The starting design is a 94-residue helical minibinder that lays its first two helices against a helical surface of the YbaB/EbfC DNA-binding family protein from Mycolicibacterium thermoresistibile.

Target: MTADRPVSGLPHLLGEARRFDAAMARARARLTILDDALDELGAVRGRAASPCGHAAAEVDHTGCLIGLTLTPAAARLDPGRVGDLIVETSTAAVQDLHRRRCRSVRELIAQLGVN

Starting binder: MEKEMYEALLEKAFDLILIIEEIVEEFDKIEDPKERKYYEGKAYRIMAKLLEYVLKDIKVFGYDPEDDYEYNLIEEFIKDLIKREKEVEKVEEA

A model of the two together, with the target as the first chain:
């Protein structure tokens, strides 16, 4: 090694090493944020209730129906009307899923500081 | 209204693409091949899955995604990420 170090050379090299380590640390931290976000997106649920109040639906992150609640009053509806109600409410739950996921992605990008 | 949502989702997808490119550029500097493979493979897998979610949302709000140039670019980018993940896994012959 230059024994000796040109004094001006050593502070410059240490500054560059610190900047390199910081960039790598930032990249690893951003990857962790992305990994956590992916897990959170897998936990997102969509939910909706019908305007009439007779049905409520919940879907998982794939859009699969995982919960359906009907009021006792729904039992007095024509079966075809109940079927339409379920489809409409389930569709609204899927729309809610997509809106929540869009918000989560927006927040993720803000957290990562993209310009 | 749907057009504004569609355009916003495309912008988010491109922002994610820029982020992954920056992350991978730093991981390319990792000297240890096993460590580099781990971080790059993880980055490709995670981003491909995130972009798939965004594309699903775009499809719900999109007017005609099959003919949209930008949508198709993102879809091809996802395919490229998956291919790169598989290539990183295959480098084990060394």

Binder helix 1 runs from the target's Cys102 and Ile109 to its Met24, and helix 2 returns past its Leu31, Leu34 and Leu38 to His98. All structures and binding effects here are computed, and none has been tested experimentally.

The variant with binder swaps Ala8 to Glu and Ile20 to Val is predicted to associate about as readily as the start. Glu8 gains a salt bridge to the target's Arg106, while position 20 has no steady contact either way. The bridge may be too exposed to pay off, and the starting design stays.

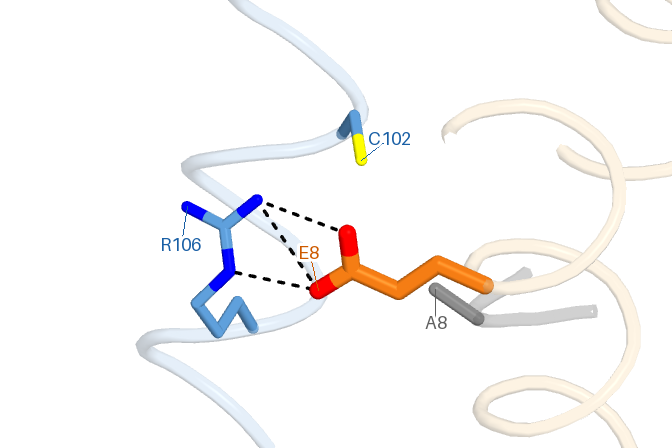
Ala8 to Glu near target Cys102 and Arg106, with the old side chain gray, the new one orange and target residues blue. These views use one predicted model apiece and draw its polar contacts as dashes; a bond that most other predictions lack is treated as absent in the text.

The Lys12 to Ile and Ile30 to Lys form is expected to grip about as tightly as the start. Ile12 still lies against the target's Val105, Arg106 and Ile109, shedding both a backbone hydrogen bond and a like-charge pairing. Lys30 keeps touching target Met24 but brings positive charge near Arg28. Gains and losses may cancel, and neither swap is kept.

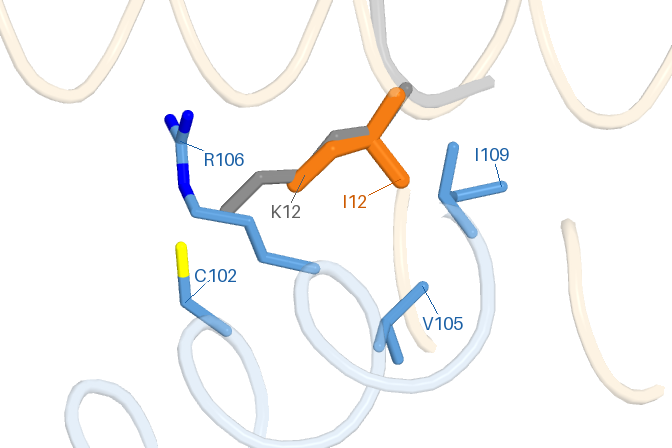
Lys12 to Ile, with target Cys102, Val105, Arg106 and Ile109.

Grafting Asp15 to Phe and Phe61 to Tyr onto the start improves its predicted grip. Asp15 held a charge against the target's greasy Ile109 and Val114, whereas Phe15 covers Ile109 and Leu112 with a nonpolar ring. Tyr61 stays against target His98 and adds a hydrogen bond to it. Either could explain the gain, and together they give the best design so far.

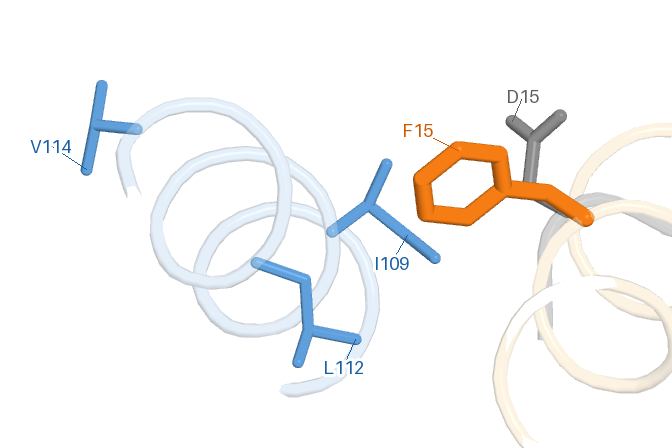
Asp15 to Phe, with target Ile109, Leu112 and Val114.

What Met47 to Val, Leu50 to Trp and Val54 to Trp do, basically, is reduce predicted binding sharply. Val47 hardly reaches the target's Leu34. Trp50 hydrogen-bonds to that residue's backbone and Trp54 reaches target Ile109, but the binder's Phe15, Leu16 and Tyr53 each lose a contact. Two large rings plausibly prop the helices apart, and the swaps are dropped.

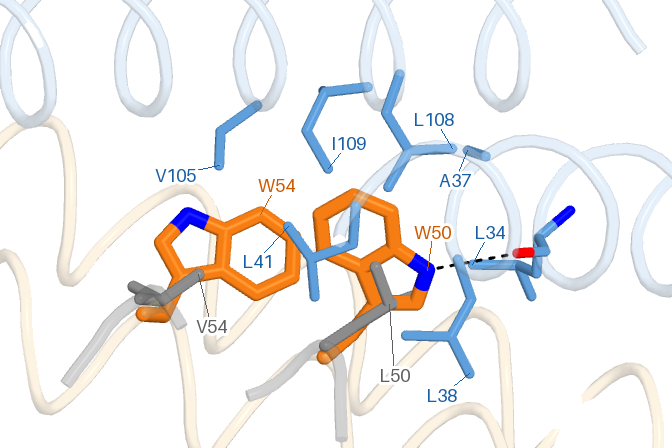
Leu50 to Trp and Val54 to Trp, with target residues including Leu34, Leu38, Val105 and Ile109.

Phe27 to Tyr with Ile46 to Asn is worth a look, because it severely impairs predicted binding. No reliable bound structure emerges. In the best design so far, Phe27 nestles among the target's Met24, Ala27, Arg28 and Leu31, and Ile46 meets its Leu34, Asp35 and Leu38. Both swaps add polar groups to largely nonpolar contacts, which may be the trouble.

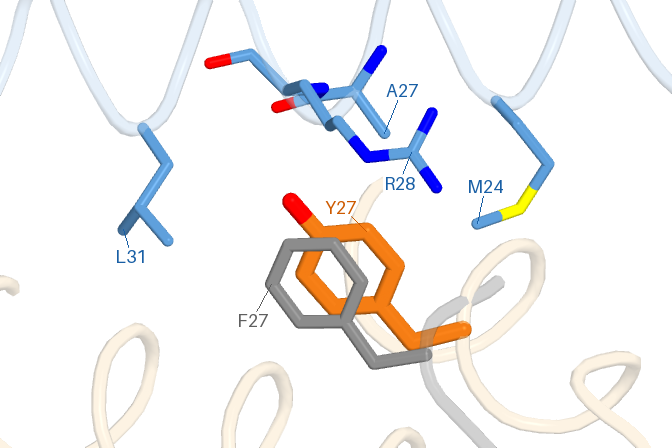
Phe27 to Tyr, with target Met24, Ala27, Arg28 and Leu31.

The Asp57 to Trp, Val60 to Tyr and Tyr61 to Glu variant is predicted to associate far less readily than the best design so far. All three original residues touch the target's His98, and none of the replacements does so steadily. Trp57 rests on target Cys102 and Val105, giving up the salt bridge to Arg101. Uncovering that histidine is a likely cost.

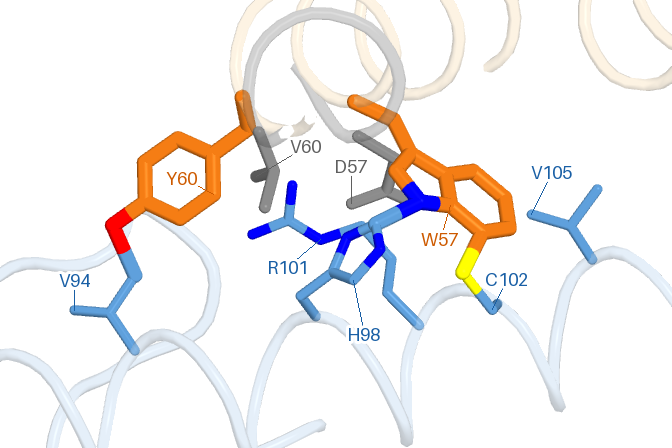
Asp57 to Trp and Val60 to Tyr, with target Val94, His98, Arg101, Cys102 and Val105.

The Lys56 to Asp and Leu81 to Val form grips less tightly in the model. Asp56 makes a salt bridge with the target's Arg101, which the lysine only grazed, and position 81 stays off the interface. Binder Phe15 and Met47 lose contacts, perhaps through a shift in the fold, but the cause is unclear. Neither swap stays.

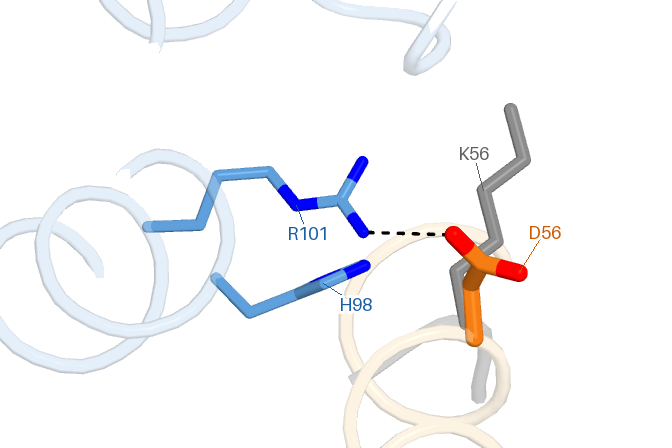
Lys56 to Asp, with target His98 and Arg101.

Grafting on Leu9 to Ile, Leu50 to Phe and Asp57 to Tyr greatly loosens the predicted grip, leaving no trustworthy pose. Before the swaps, Leu9 touches the target's Cys102, Leu50 fits against its Leu34, Leu38 and Leu108, and Asp57 pairs with its Arg101. Aromatics at binder positions 50 and 57 again accompany a large loss, suggesting limited room.

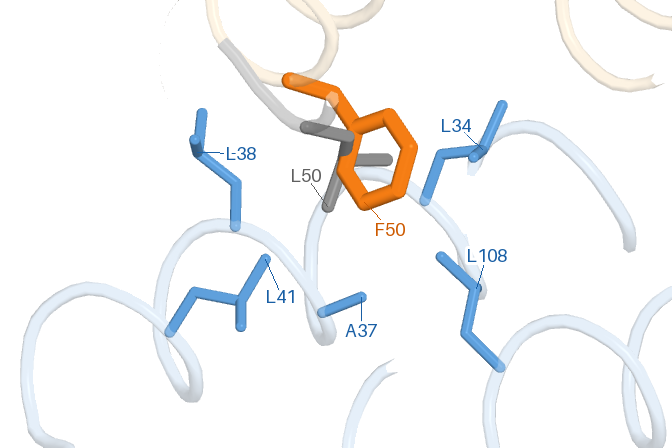
Leu50 to Phe, with target Leu34, Ala37, Leu38, Leu41 and Leu108.

What Tyr53 to Asn, Val54 to Ile and Asp57 to Leu do is boost predicted binding. The smaller Asn53 gives up the target's Leu38 and His61 but keeps Leu41 and hydrogen-bonds to Arg101. Ile54 stays on target Val105. Leu57 sacrifices aspartate's polar bonds yet still covers target His98, Arg101 and Cys102, while binder Leu16 and Tyr61 gain contacts. A snugger nonpolar fit may be responsible. All three carry forward into the new best design so far.

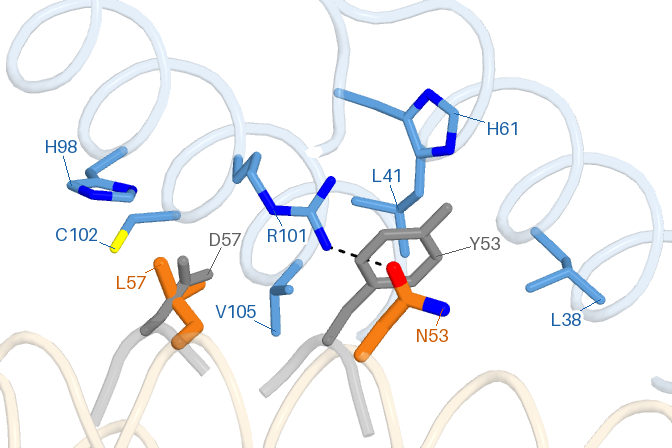
Asp57 to Leu and Tyr53 to Asn, with target residues including Leu41, His98, Arg101 and Cys102.

Glu26 to Lys, Phe27 to Tyr and Tyr39 to Val are worth a look, because together they badly impair predicted binding. The model finds no convincing placement. The original residues cover the target's Met24, Ala27, Arg28 and Leu31. Tyr27 has now appeared in both a pair and a trio with this result, so its hydroxyl is suspect, though not isolated.

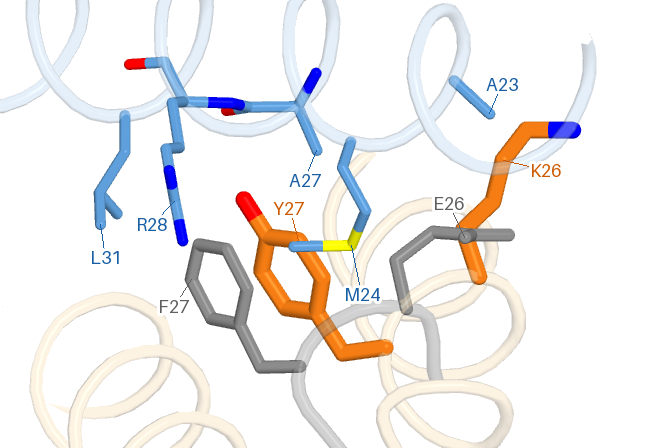
Phe27 to Tyr and Glu26 to Lys, with target Ala23, Met24, Ala27, Arg28 and Leu31.

The Glu35 to Asp and Lys42 to Pro variant is computed to associate far less readily, with no dependable pose. Glu35 and Lys42 form salt bridges with the target's Arg28 and Asp35, respectively. Aspartate has less reach, and proline both removes a charge and probably disrupts binder helix 2.

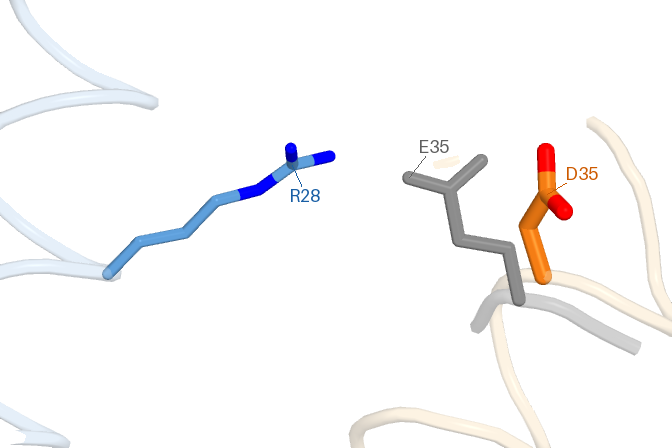
Glu35 to Asp near target Arg28, with the variant laid onto the earlier design's pose.

The Glu26 to Gly and Leu57 to Phe form is expected to grip much less tightly. Gly26 only skims the target's Ala27, where glutamate made proper contact, and may weaken helix 1. Phe57 keeps target His98 and Arg101 but loses Cys102. Binder Lys42 also loses its salt bridge, hinting at a wider shift.

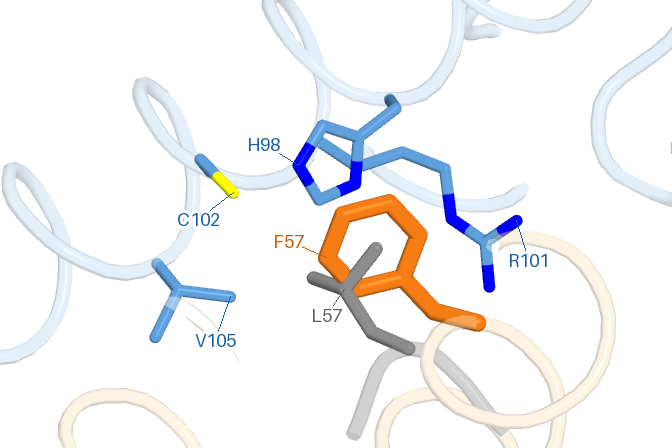
Leu57 to Phe, with target His98, Arg101, Cys102 and Val105.

Grafting on Ile19 to Tyr and Ile23 to Phe loosens the modelled grip. Both rings touch more of the target than the isoleucines did, reaching its Leu34, and Tyr19 hydrogen-bonds to its Arg30. But binder Leu16 and Leu50 come away from target Leu108, and Leu16 from Ile109 too. The added bulk seems to cost packing elsewhere.

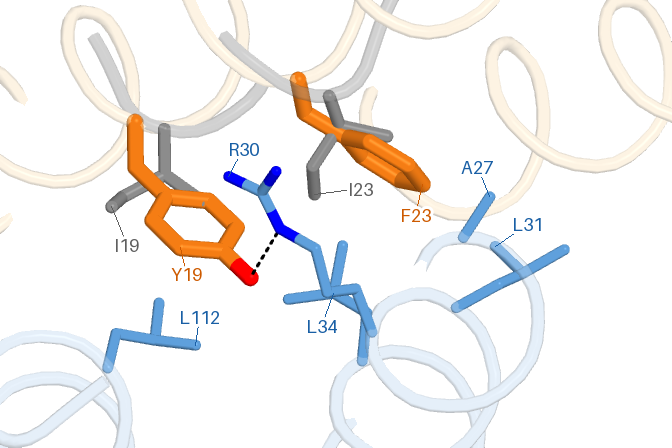
Ile23 to Phe and Ile19 to Tyr, with target Ala27, Arg30, Leu31, Leu34 and Leu112, and the old binder laid onto the new pose.

What Phe15 to His and Leu57 to Gly do is reduce predicted binding. His15 loses the target's Leu112 and scarcely meets its Ile109, while Gly57 has no side chain to cover its His98, Arg101 and Cys102. Both swaps give up nonpolar surface, the likely reason for the decline.

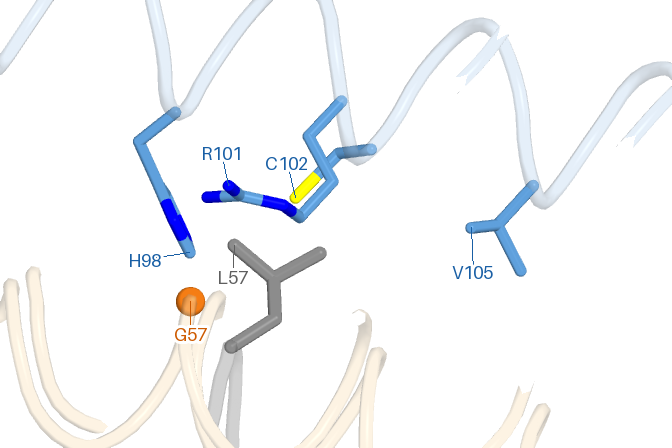
Leu57 to Gly, with target His98, Arg101, Cys102 and Val105.

Lys12 to Ala with Met47 to Glu is worth a look, because it hardly moves predicted binding. Ala12 keeps only the target's Ile109, and Glu47 lets go of its Leu34, which binder Ile20 now touches. Those lost contacts appear dispensable, but the best design so far stands.

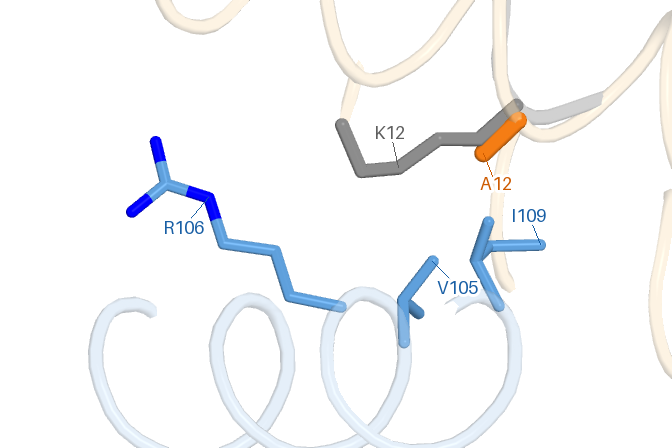
Lys12 to Ala, with target Val105, Arg106 and Ile109.

The Tyr39 to Leu, Ile46 to Val and Asn53 to Glu variant is predicted to associate about as readily as the best design so far. Leu39 just brushes the target's Arg28, where tyrosine packed. Val46 retains target Leu34 and Asp35, and Glu53 trades the hydrogen bond to target Arg101 for a salt bridge. Most contacts survive, and none of the swaps is adopted.

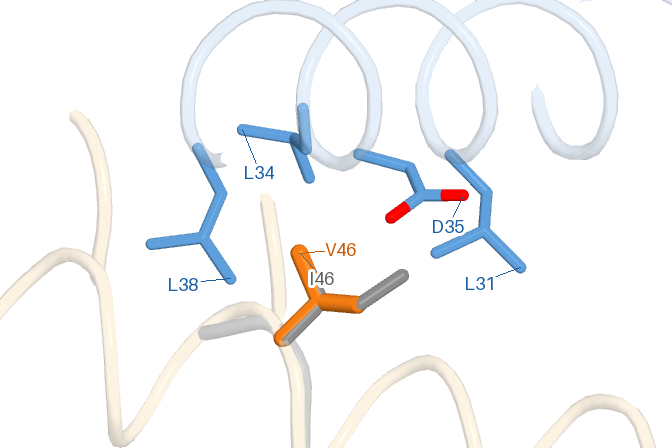
Ile46 to Val, with target Leu31, Leu34, Asp35 and Leu38.

The Phe27 to Leu and Tyr39 to Leu form grips less tightly in the model. Leu27 loses the target's Met24, Ala27 and Arg28 and only grazes its Leu31, while Leu39 again makes little contact. Since Leu39 was tolerated in the previous variant, the missing ring at binder position 27 is the likelier cause.

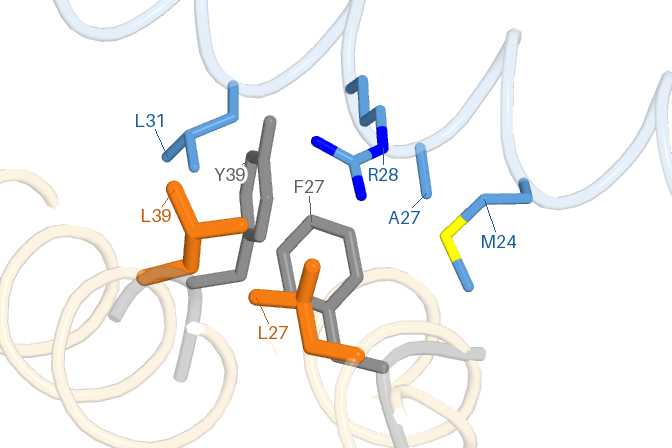
Phe27 to Leu and Tyr39 to Leu, with target Met24, Ala27, Arg28 and Leu31.

The best design overall carries Asp15 to Phe, Tyr53 to Asn, Val54 to Ile, Asp57 to Leu and Phe61 to Tyr. It is predicted to bind far better than the start, with a confidently modelled interface.

Final binder: MEKEMYEALLEKAFFLILIIEEIVEEFDKIEDPKERKYYEGKAYRIMAKLLENILKLIKVYGYDPEDDYEYNLIEEFIKDLIKREKEVEKVEEA

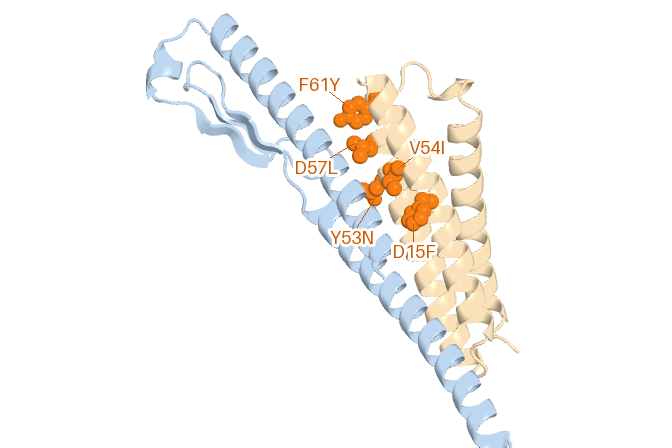
The final complex, with the target pale blue, the binder pale orange and the changed side chains as orange spheres.

The predictions favor nonpolar side chains sized to fit, though swaps came in groups and individual credit is inferred. On the binder, that means Phe15 over the target's Ile109 and Leu112, Phe27 between its Met24 and Leu31, Leu50 against its Leu34, Leu38 and Leu108, and Leu57 beside its His98, Arg101 and Cys102. Binder positions 19, 23, 46 and 54 suit branched aliphatics, Tyr61 fits near target Cys102, and position 53 takes Asn or Glu facing target Arg101. The salt bridges from binder Glu35 and Lys42 look worth keeping, while positions 12 and 47 seem forgiving.

The models argue against aromatics at binder positions 50 and 57, paired rings at 19 and 23, Tyr or Leu at 27, and glycine or proline within the contacting helices. They also give little reason to chase extra salt bridges, since no variant that added one improved predicted binding.